The target was precorrin-6y methyltransferase from the Terrabacteria group.

Target sequence: MLTLAALAPRPGQRLWDVGAGSGAIAVQWCRSWPGCTAVAFERDERRRRNIGFNAAAFGVSVDVRGDAPDAFDDAARPSVIFLGGGVTQPGLLEACLDSLPAGGNLVANAVTVESEAALAHAYSRLGGELRRFQHYLGEPLGGFTGWRPQLPVTQWSVTKR

Starting minibinder sequence: HKRSEERKRKVIRIVKKFFKKNGLEFTEEVESTIEKLVRDNPDDDDDEDIEDFIEFFYEMYTQ

Computed backbone of the complex, before any changes:
């Protein structure tokens, strides 16, 4: 929900979901507005198959491609990019930014110290917005209620000039 | 048929437990999605697909 809000889908836009994993972001994007489309890039064949299944179960179609950035050349061009993983991969962030038109948006999430450092560095170079959020789930703790923290997420967003 | 119904019950149980644990409402839309999963993968003995599906729901509701 917070990530989709940062992506700010508008009718007719195309998303690249880079390191798509389960395809959740691509599916949420395609369900946002009529004409919203997505290309999902995922290196793992099993996950690519599951993205297709998950999309169909939610009544949408996602164009599922192989590993980024190699698969970028043949994919329809985006106005928005989500980088959900691989920000530490040399050249990947640059390839994503190069693929955006002027005025296009990139949102990147990080859950490791190494990837967070890469986002902080990108933020210091390129500006944009840097956010951090964390969910806590209430759960039984003896006769009381305790908090179980989830991994914090660092999120960087930027508009290409 | 028998494996399909057993798998359906297993997935529903796991997803309901996840939804309860995370304070999420288990809706008819979620149940319908699970039925599509089981129907479209009727003879899958690999629990990794079920775990990937649970990861998908987790990401849909926490990301």
């Amino acid at each position: 929900m917070l990530t989709l809000a940062a992506l700010a889908p508008r009718p007719g836009q195309r998303l690249w979901d880079v390191g798509a994993g389960s395809g959740a972001i691509a599916v949420q994007w395609c369900r946002s507005w009529p004409g919203c489309t997505a290309v999902a890039f995922e290196r793992d064949e099993r996950r690519r198959r599951n993205i297709g299944f998950n999309a169909a179960a939610f009544g949408v179609s996602v164009d599922v491609r192989g590993d980024a950035p190699d698969a970028f050349d043949d994919a329809a061009r985006p106005s928005v990019i989500f980088l959900g993983g691989g920000v530490t991969q040399p050249g990947l962030l640059e390839a994503c930014l190069d693929s955006l038109p002027a005025g296009g948006n990139l949102v990147a999430n990080a859950v490791t110290v190494e990837s967070e450092a890469a986002l902080a560095h990108a933020y210091s170079r390129l500006g944009g917005e840097l956010r951090r959020f964390q969910h806590y789930l209430g759960e039984p703790l003896g006769g009381f209620t305790g908090w179980r923290p989830q991994l914090p997420v660092t999120q960087w967003s930027v508009t290409k000039r | 048929h028998k494996r399909s119904e057993e798998r359906k019950r297993k997935v529903i149980r796991i997803v309901k437990k996840f939804f309860k644990k995370n304070g999420l409402e288990f809706t008819e839309e979620v149940e319908s999605t699970i039925e599509k999963l089981v129907r479209d993968n009727p003879d899958d003995d690999d629990d990794e697909d079920i775990e990937d599906f649970i990861e998908f729901f987790y990401e849909m509701y926490t990301q």

All structures and binding effects described here were predicted by a model, and none was measured in an experiment.

The first variant, K21E/L37K, reversed a charge in binder helix 1 and replaced a leucine in helix 2 with lysine. The old residues had no assignable contacts, because the starting binder could not be placed reliably on the target. The pair was predicted to stabilize the complex greatly, and this variant became the working design. Glu21 formed a backbone hydrogen bond to target Arg148, and Lys37 hydrogen-bonded to target Asn50. These polar contacts may have helped settle the binder's orientation, although the variant did not separate their effects.

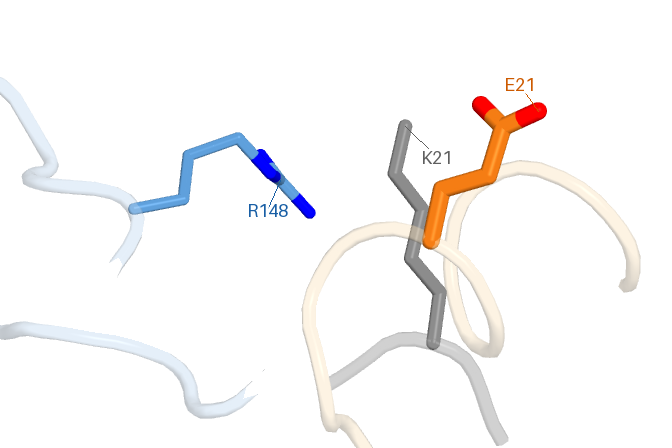
K21E beside target Arg148, with the old side chain in gray, the new one in orange and the target in blue. Throughout, dashed lines are the polar contacts of just the one model drawn; the description keeps to bonds found in a majority of the models.

N41D placed a negative charge on a binder loop residue that had no consistent contact with the target. By the model, this variant was less likely to bind than the working design. Asp41 also found no lasting partner, so the contacts did not explain the loss.

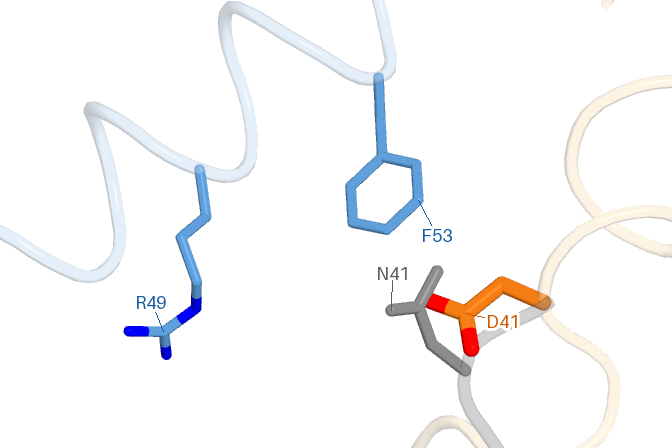
N41D with target Arg49 and Phe53.

Q63N shortened the binder's terminal residue, whose backbone hydrogen-bonded to that of target Met1, Leu2 and Thr3. The substitution was predicted to destabilize the complex. Asn63 kept the bonds to Met1 and Leu2 but not Thr3, while binder Asn22 gained a hydrogen bond to target Arg148. The shorter side chain may have altered how the terminus lay against the target.

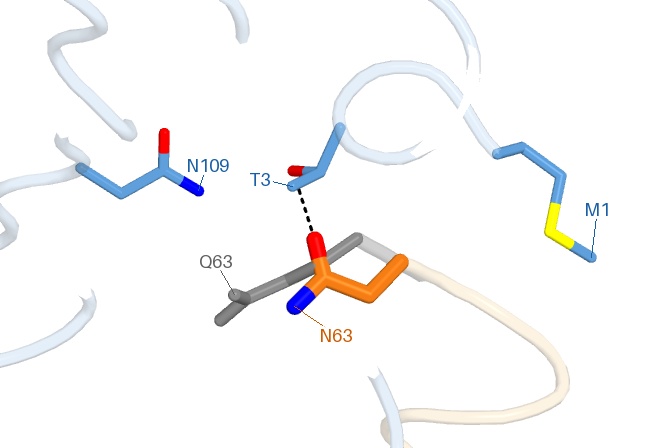
Q63N with target Met1, Thr3 and Asn109.

In helix 2, E29D shortened a glutamate that formed a salt bridge with target Arg31 and rested against target Phe58. Binding became less likely, by the model. Asp29 held neither contact, probably for lack of reach. Binder Asn22, Asp52 and Gln63 gained hydrogen bonds, but packing against target Val27 and Asn50 was lost.

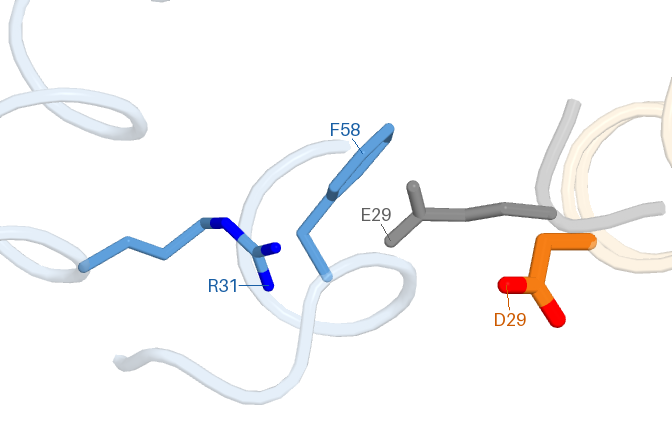
E29D with target Arg31 and Phe58.

E55D/F56M altered neighbors in helix 3. Glu55 had lain against target Ser22 and paired with target Arg47, while Phe56 had nestled among target Ser22, Ala24, Val27, Asn54 and Phe58. The pair was predicted to destabilize the complex severely, and the binder no longer had a reliable placement. A shorter acid, the exchange of a rigid ring for a flexible chain, or both could have been responsible.

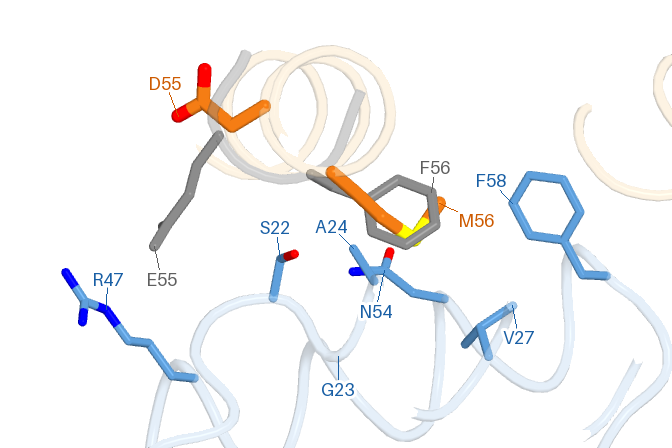
E55D/F56M with target Ser22, Gly23, Ala24, Val27, Arg47, Asn54 and Phe58.

Y58T replaced a helix 3 tyrosine that leaned on target Gln150. The model found this variant less likely to bind. Thr58 only grazed Gln150, and binder Glu21 lost its bond to target Arg148, although binder Asp52 gained one to target Asn50. Threonine was probably too short to support this edge of the interface.

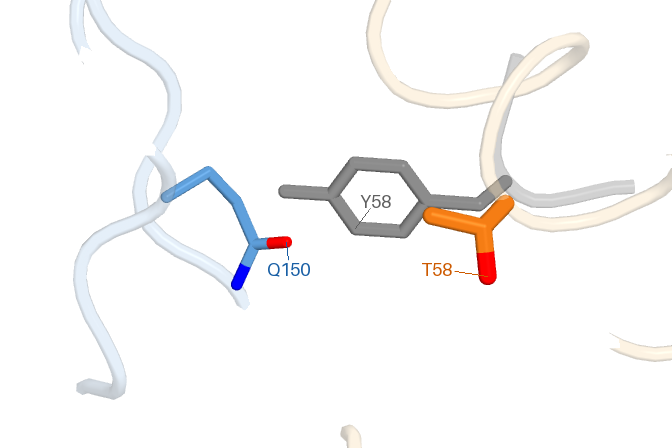
Y58T with target Gln150.

D52T/M60T introduced threonines along helix 3. Asp52 had formed a salt bridge with target Arg46 and touched target Asn50, and Met60 had lain across target Ala24, Gln28 and Phe58. A large destabilization of the complex was predicted. Thr52 touched and hydrogen-bonded to Asn50 but could not replace the salt bridge, and Thr60 traded its former partners for target Met1. Lost charge pairing, reduced nonpolar contact and threonine's low helix propensity were all plausible causes.

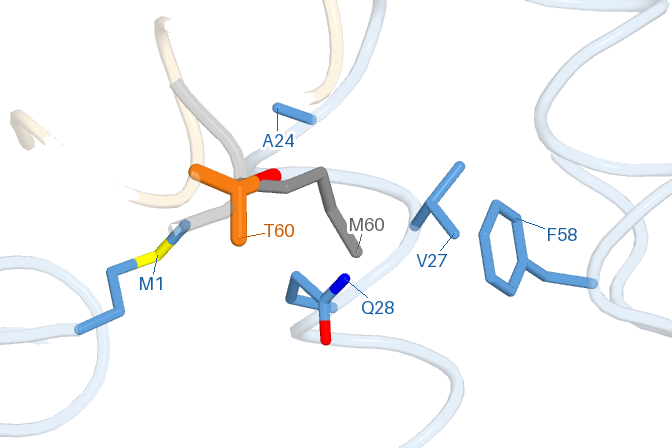
M60T with target Met1, Ala24, Val27, Gln28 and Phe58.

E29A/E55L put nonpolar residues in place of Glu29, which contacted target Arg31 and Phe58, and Glu55, which contacted target Ser22 and Arg47. This variant was far less likely to bind, by the model, and yielded no dependable arrangement of the chains. Removing acidic contacts from both helices while shrinking position 29 may have left too little to orient the binder, but neither substitution could be blamed alone.

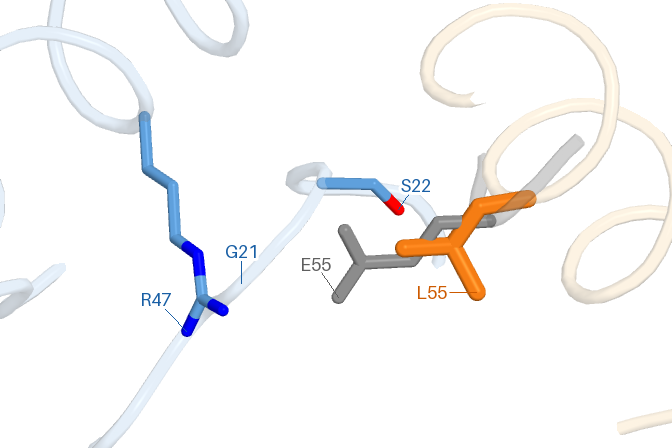
E55L with target Gly21, Ser22 and Arg47.

F57I exchanged a helix 3 ring that touched target Phe58 for a branched aliphatic side chain. It was predicted to destabilize the complex. Ile57 still reached Phe58, but binder Glu29 no longer did, and binder Glu21 lost its bond to target Arg148. New contacts included a salt bridge from binder Asp49 to target Arg46. These scattered changes suggested that the ring had helped set the seating of the whole binder.

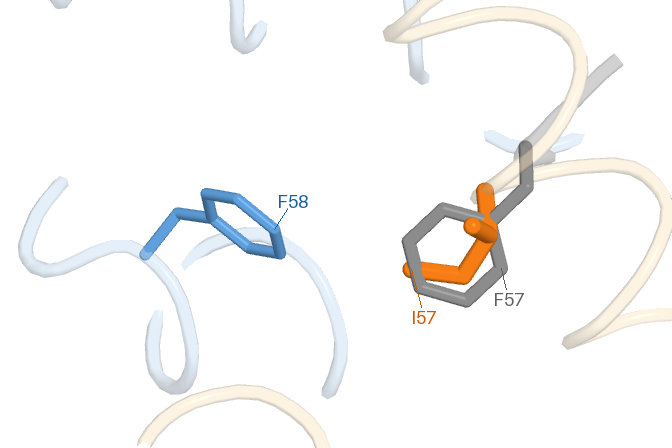
F57I with target Phe58.

E55S/Q63M changed both the glutamate facing target Ser22 and Arg47 and the glutamine paired with the target's N-terminal backbone. The predicted stability of the complex was essentially unchanged, and the working design was kept. Ser55 only brushed Ser22, and binder Glu29 lost its contacts with target Arg31 and Phe58. Met63 retained the backbone bonds and added packing against target Asn109. That packing may have offset the losses, or the lost contacts may have contributed little.

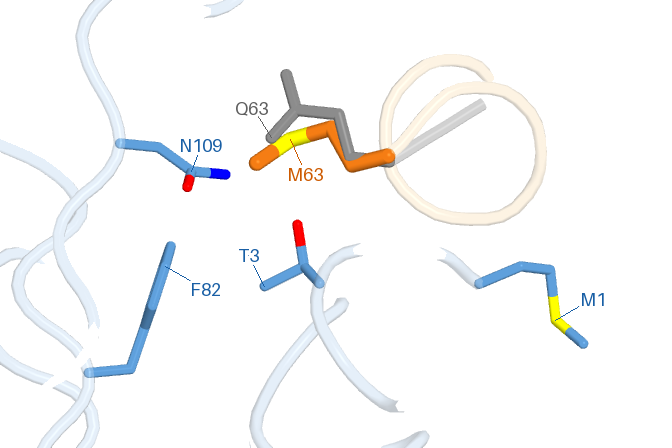
Q63M with target Met1, Thr3, Phe82 and Asn109.

N22H/E55R replaced a helix 1 asparagine in glancing contact with target Leu137, Arg148 and Gln150, and reversed the charge opposite target Arg47. By the model, binding was much less likely. His22 and Arg55 merely skimmed target Leu137 and Ser22, respectively. The bond from binder Glu21 to Arg148 disappeared, as did packing against target Val27 and Asn50. Repulsion from Arg47 may have contributed, though the histidine's share was unresolved.

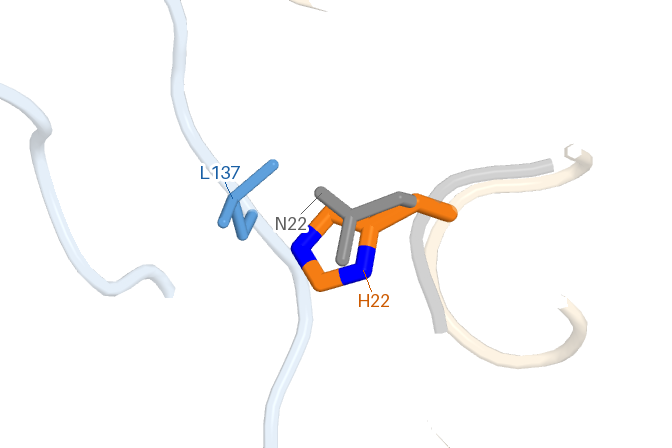
N22H with target Leu137, the old binder being superimposed on the new pose.

E55W changed only the glutamate that touched target Ser22 and paired with target Arg47. The substitution was predicted to destabilize the complex. Trp55 spread over target Gly21, Ser22 and Arg47 without a salt bridge. A bulky aromatic apparently suited this polar patch less well than the acid did, despite its broader contact.

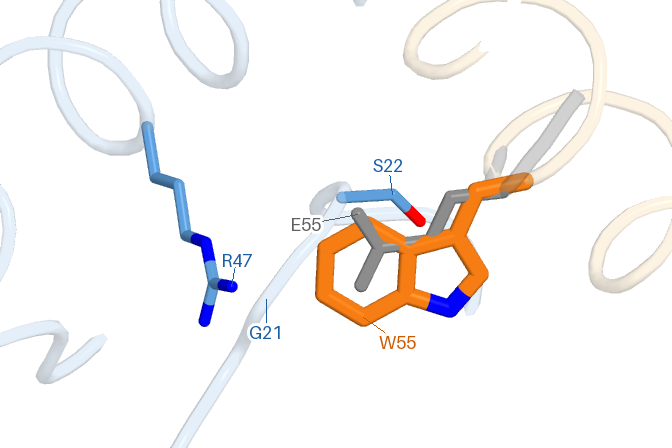
E55W with target Gly21, Ser22 and Arg47.

E48Q/E55R neutralized a helix 3 glutamate lying against target Arg46 and made the partner of target Arg47 positive. The variant was less likely to bind, by the model. Gln48 stayed against Arg46, while Arg55 touched target Ser22 and sat close to the like charge of Arg47. Packing against target Val27 and Asn50 was again lost. A less acidic helix probably matched these arginines poorly, though neither substitution was tested alone.

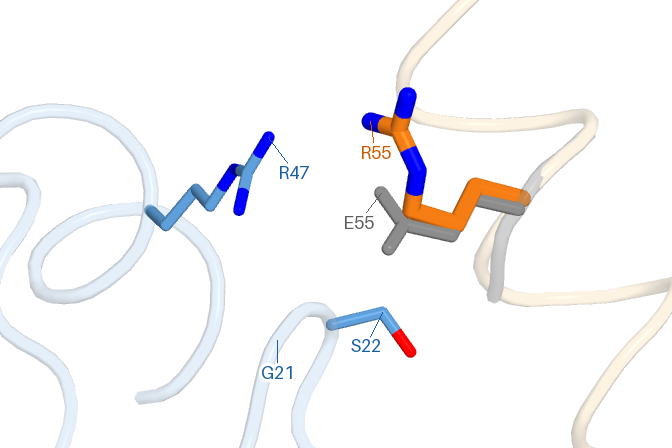
E55R with target Gly21, Ser22 and Arg47.

E29F placed an aromatic ring in helix 2, where glutamate had paired with target Arg31 and touched target Phe58. It was predicted to stabilize the complex and was carried into the working design. Phe29 packed against Phe58, while the salt bridge and the contact between binder Phe56 and target Val27 were lost. Together with E29D, this suggested that reaching the target's ring mattered more here than carrying a negative charge.

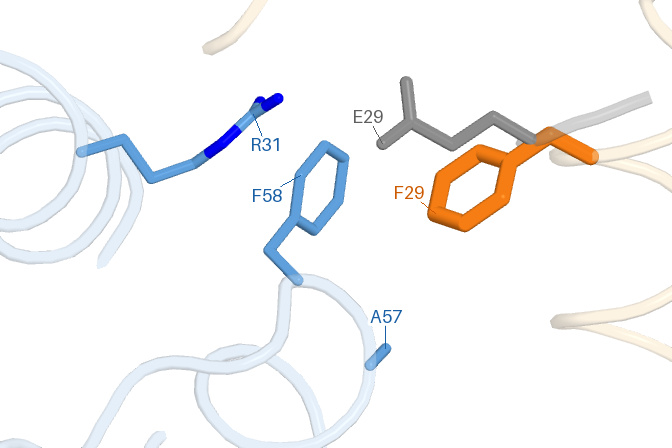
E29F with target Arg31, Ala57 and Phe58.

One turn along helix 2, T33I replaced a threonine that touched target Phe53. The model found binding more likely, and the substitution joined the working design. Ile33 contacted target Phe53, Ala57 and Phe58. Binder Lys36 also came against Phe53, and binder Asp52 hydrogen-bonded to target Asn50, although binder Gln63 lost its bond to target Thr3 in this comparison. Exchanging a hydroxyl for a larger hydrocarbon group probably covered this nonpolar helix face more fully.

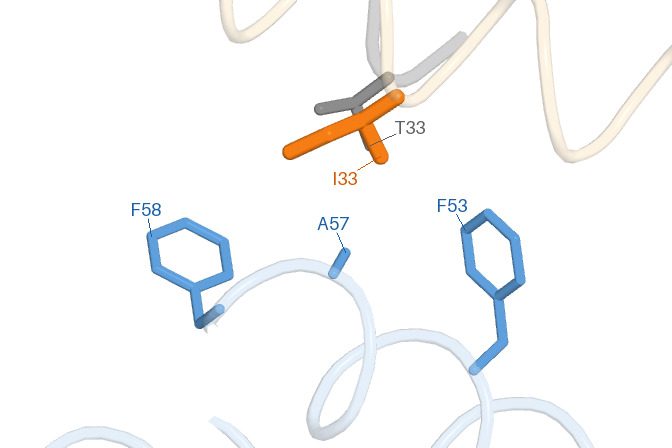
T33I with target Phe53, Ala57 and Phe58.

E21K restored the original lysine at the helix 1 position that made a backbone hydrogen bond to target Arg148. The variant was about as likely to bind, by the model, and the working design kept Glu21. Lys21 made the same bond, consistent with a contact indifferent to side-chain charge. This pointed to L37K as the likelier source of the first variant's gain, although the binder had changed in the meantime.

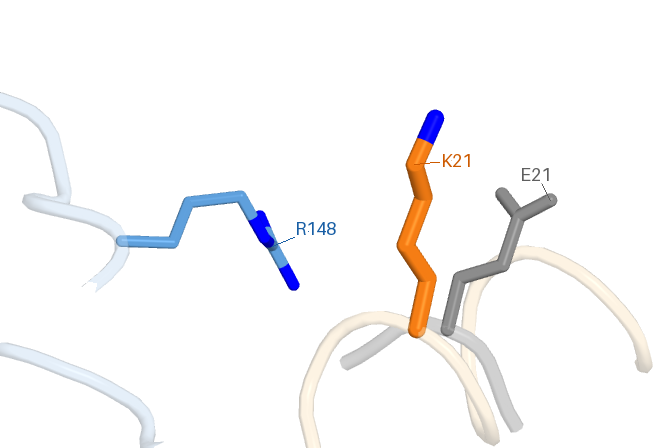
E21K with target Arg148.

D40F replaced a helix 2 aspartate that had no persistent target partner. It was predicted to destabilize the complex strongly. Phe40 reached target Phe53, while binder Asp52 lost its hydrogen bond to target Asn50. The ring may have disturbed the neighboring interface, or the lost charge may have mattered, but the contacts did not account for so large an effect.

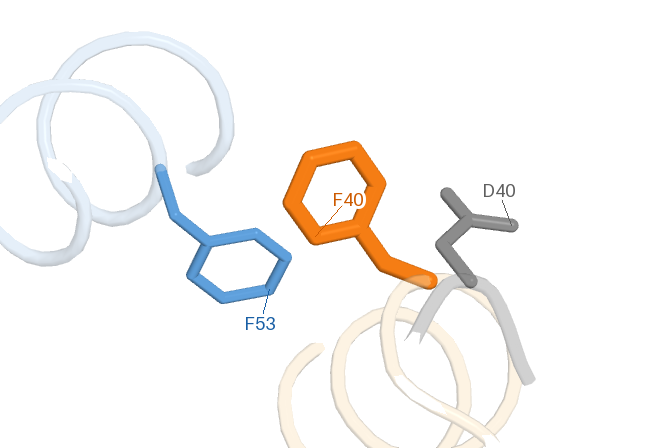
D40F with target Phe53.

The best design overall carried K21E/E29F/T33I/L37K. By the model, it was far more likely to bind than the starting minibinder, and its interface was predicted with confidence.

Final minibinder sequence: HKRSEERKRKVIRIVKKFFKENGLEFTEFVESIIEKKVRDNPDDDDDEDIEDFIEFFYEMYTQ

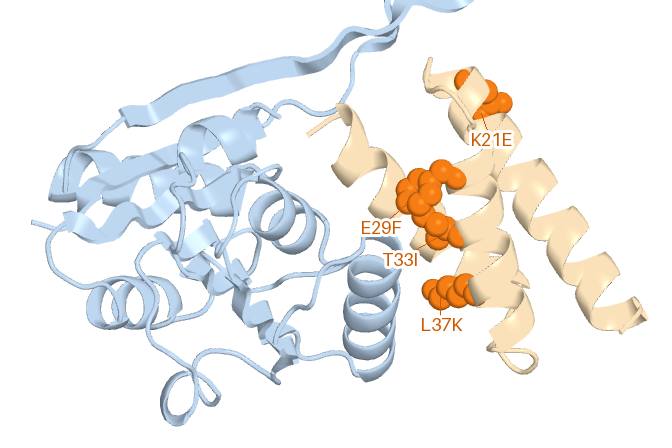
The whole final complex, with the target in pale blue, the binder in pale orange and the side chains that differ from the start as orange spheres.

The predictions favored a binder that covered the target's nonpolar surface around Phe53, Ala57 and Phe58, extending to Ala24 and Val27. Binder helix 2 did this best with an aromatic residue at position 29 and isoleucine at 33, while helix 3 supplied Phe56, Phe57 and Met60. Beside this core, the favored binder had Lys37 hydrogen-bonded to target Asn50 and acids at positions 48, 52 and 55 facing target Arg46 and Arg47. Binder Tyr58 and Glu59 hydrogen-bonded to target Gln150 and Ser22, respectively. Binder positions 21 and 63 held the edges through backbone bonds; the former accepted either charge, whereas the latter fared worse with asparagine than with glutamine.

The predictions disfavored smaller side chains at binder positions 57 and 58, aspartate at 29 or 41, tryptophan at 55 and phenylalanine at 40. They also disfavored paired substitutions that removed Phe56 or Met60 or put arginine at 55. Added hydrophobic bulk was favored where it met target Phe58, but extra contact elsewhere did not by itself make predicted binding more likely.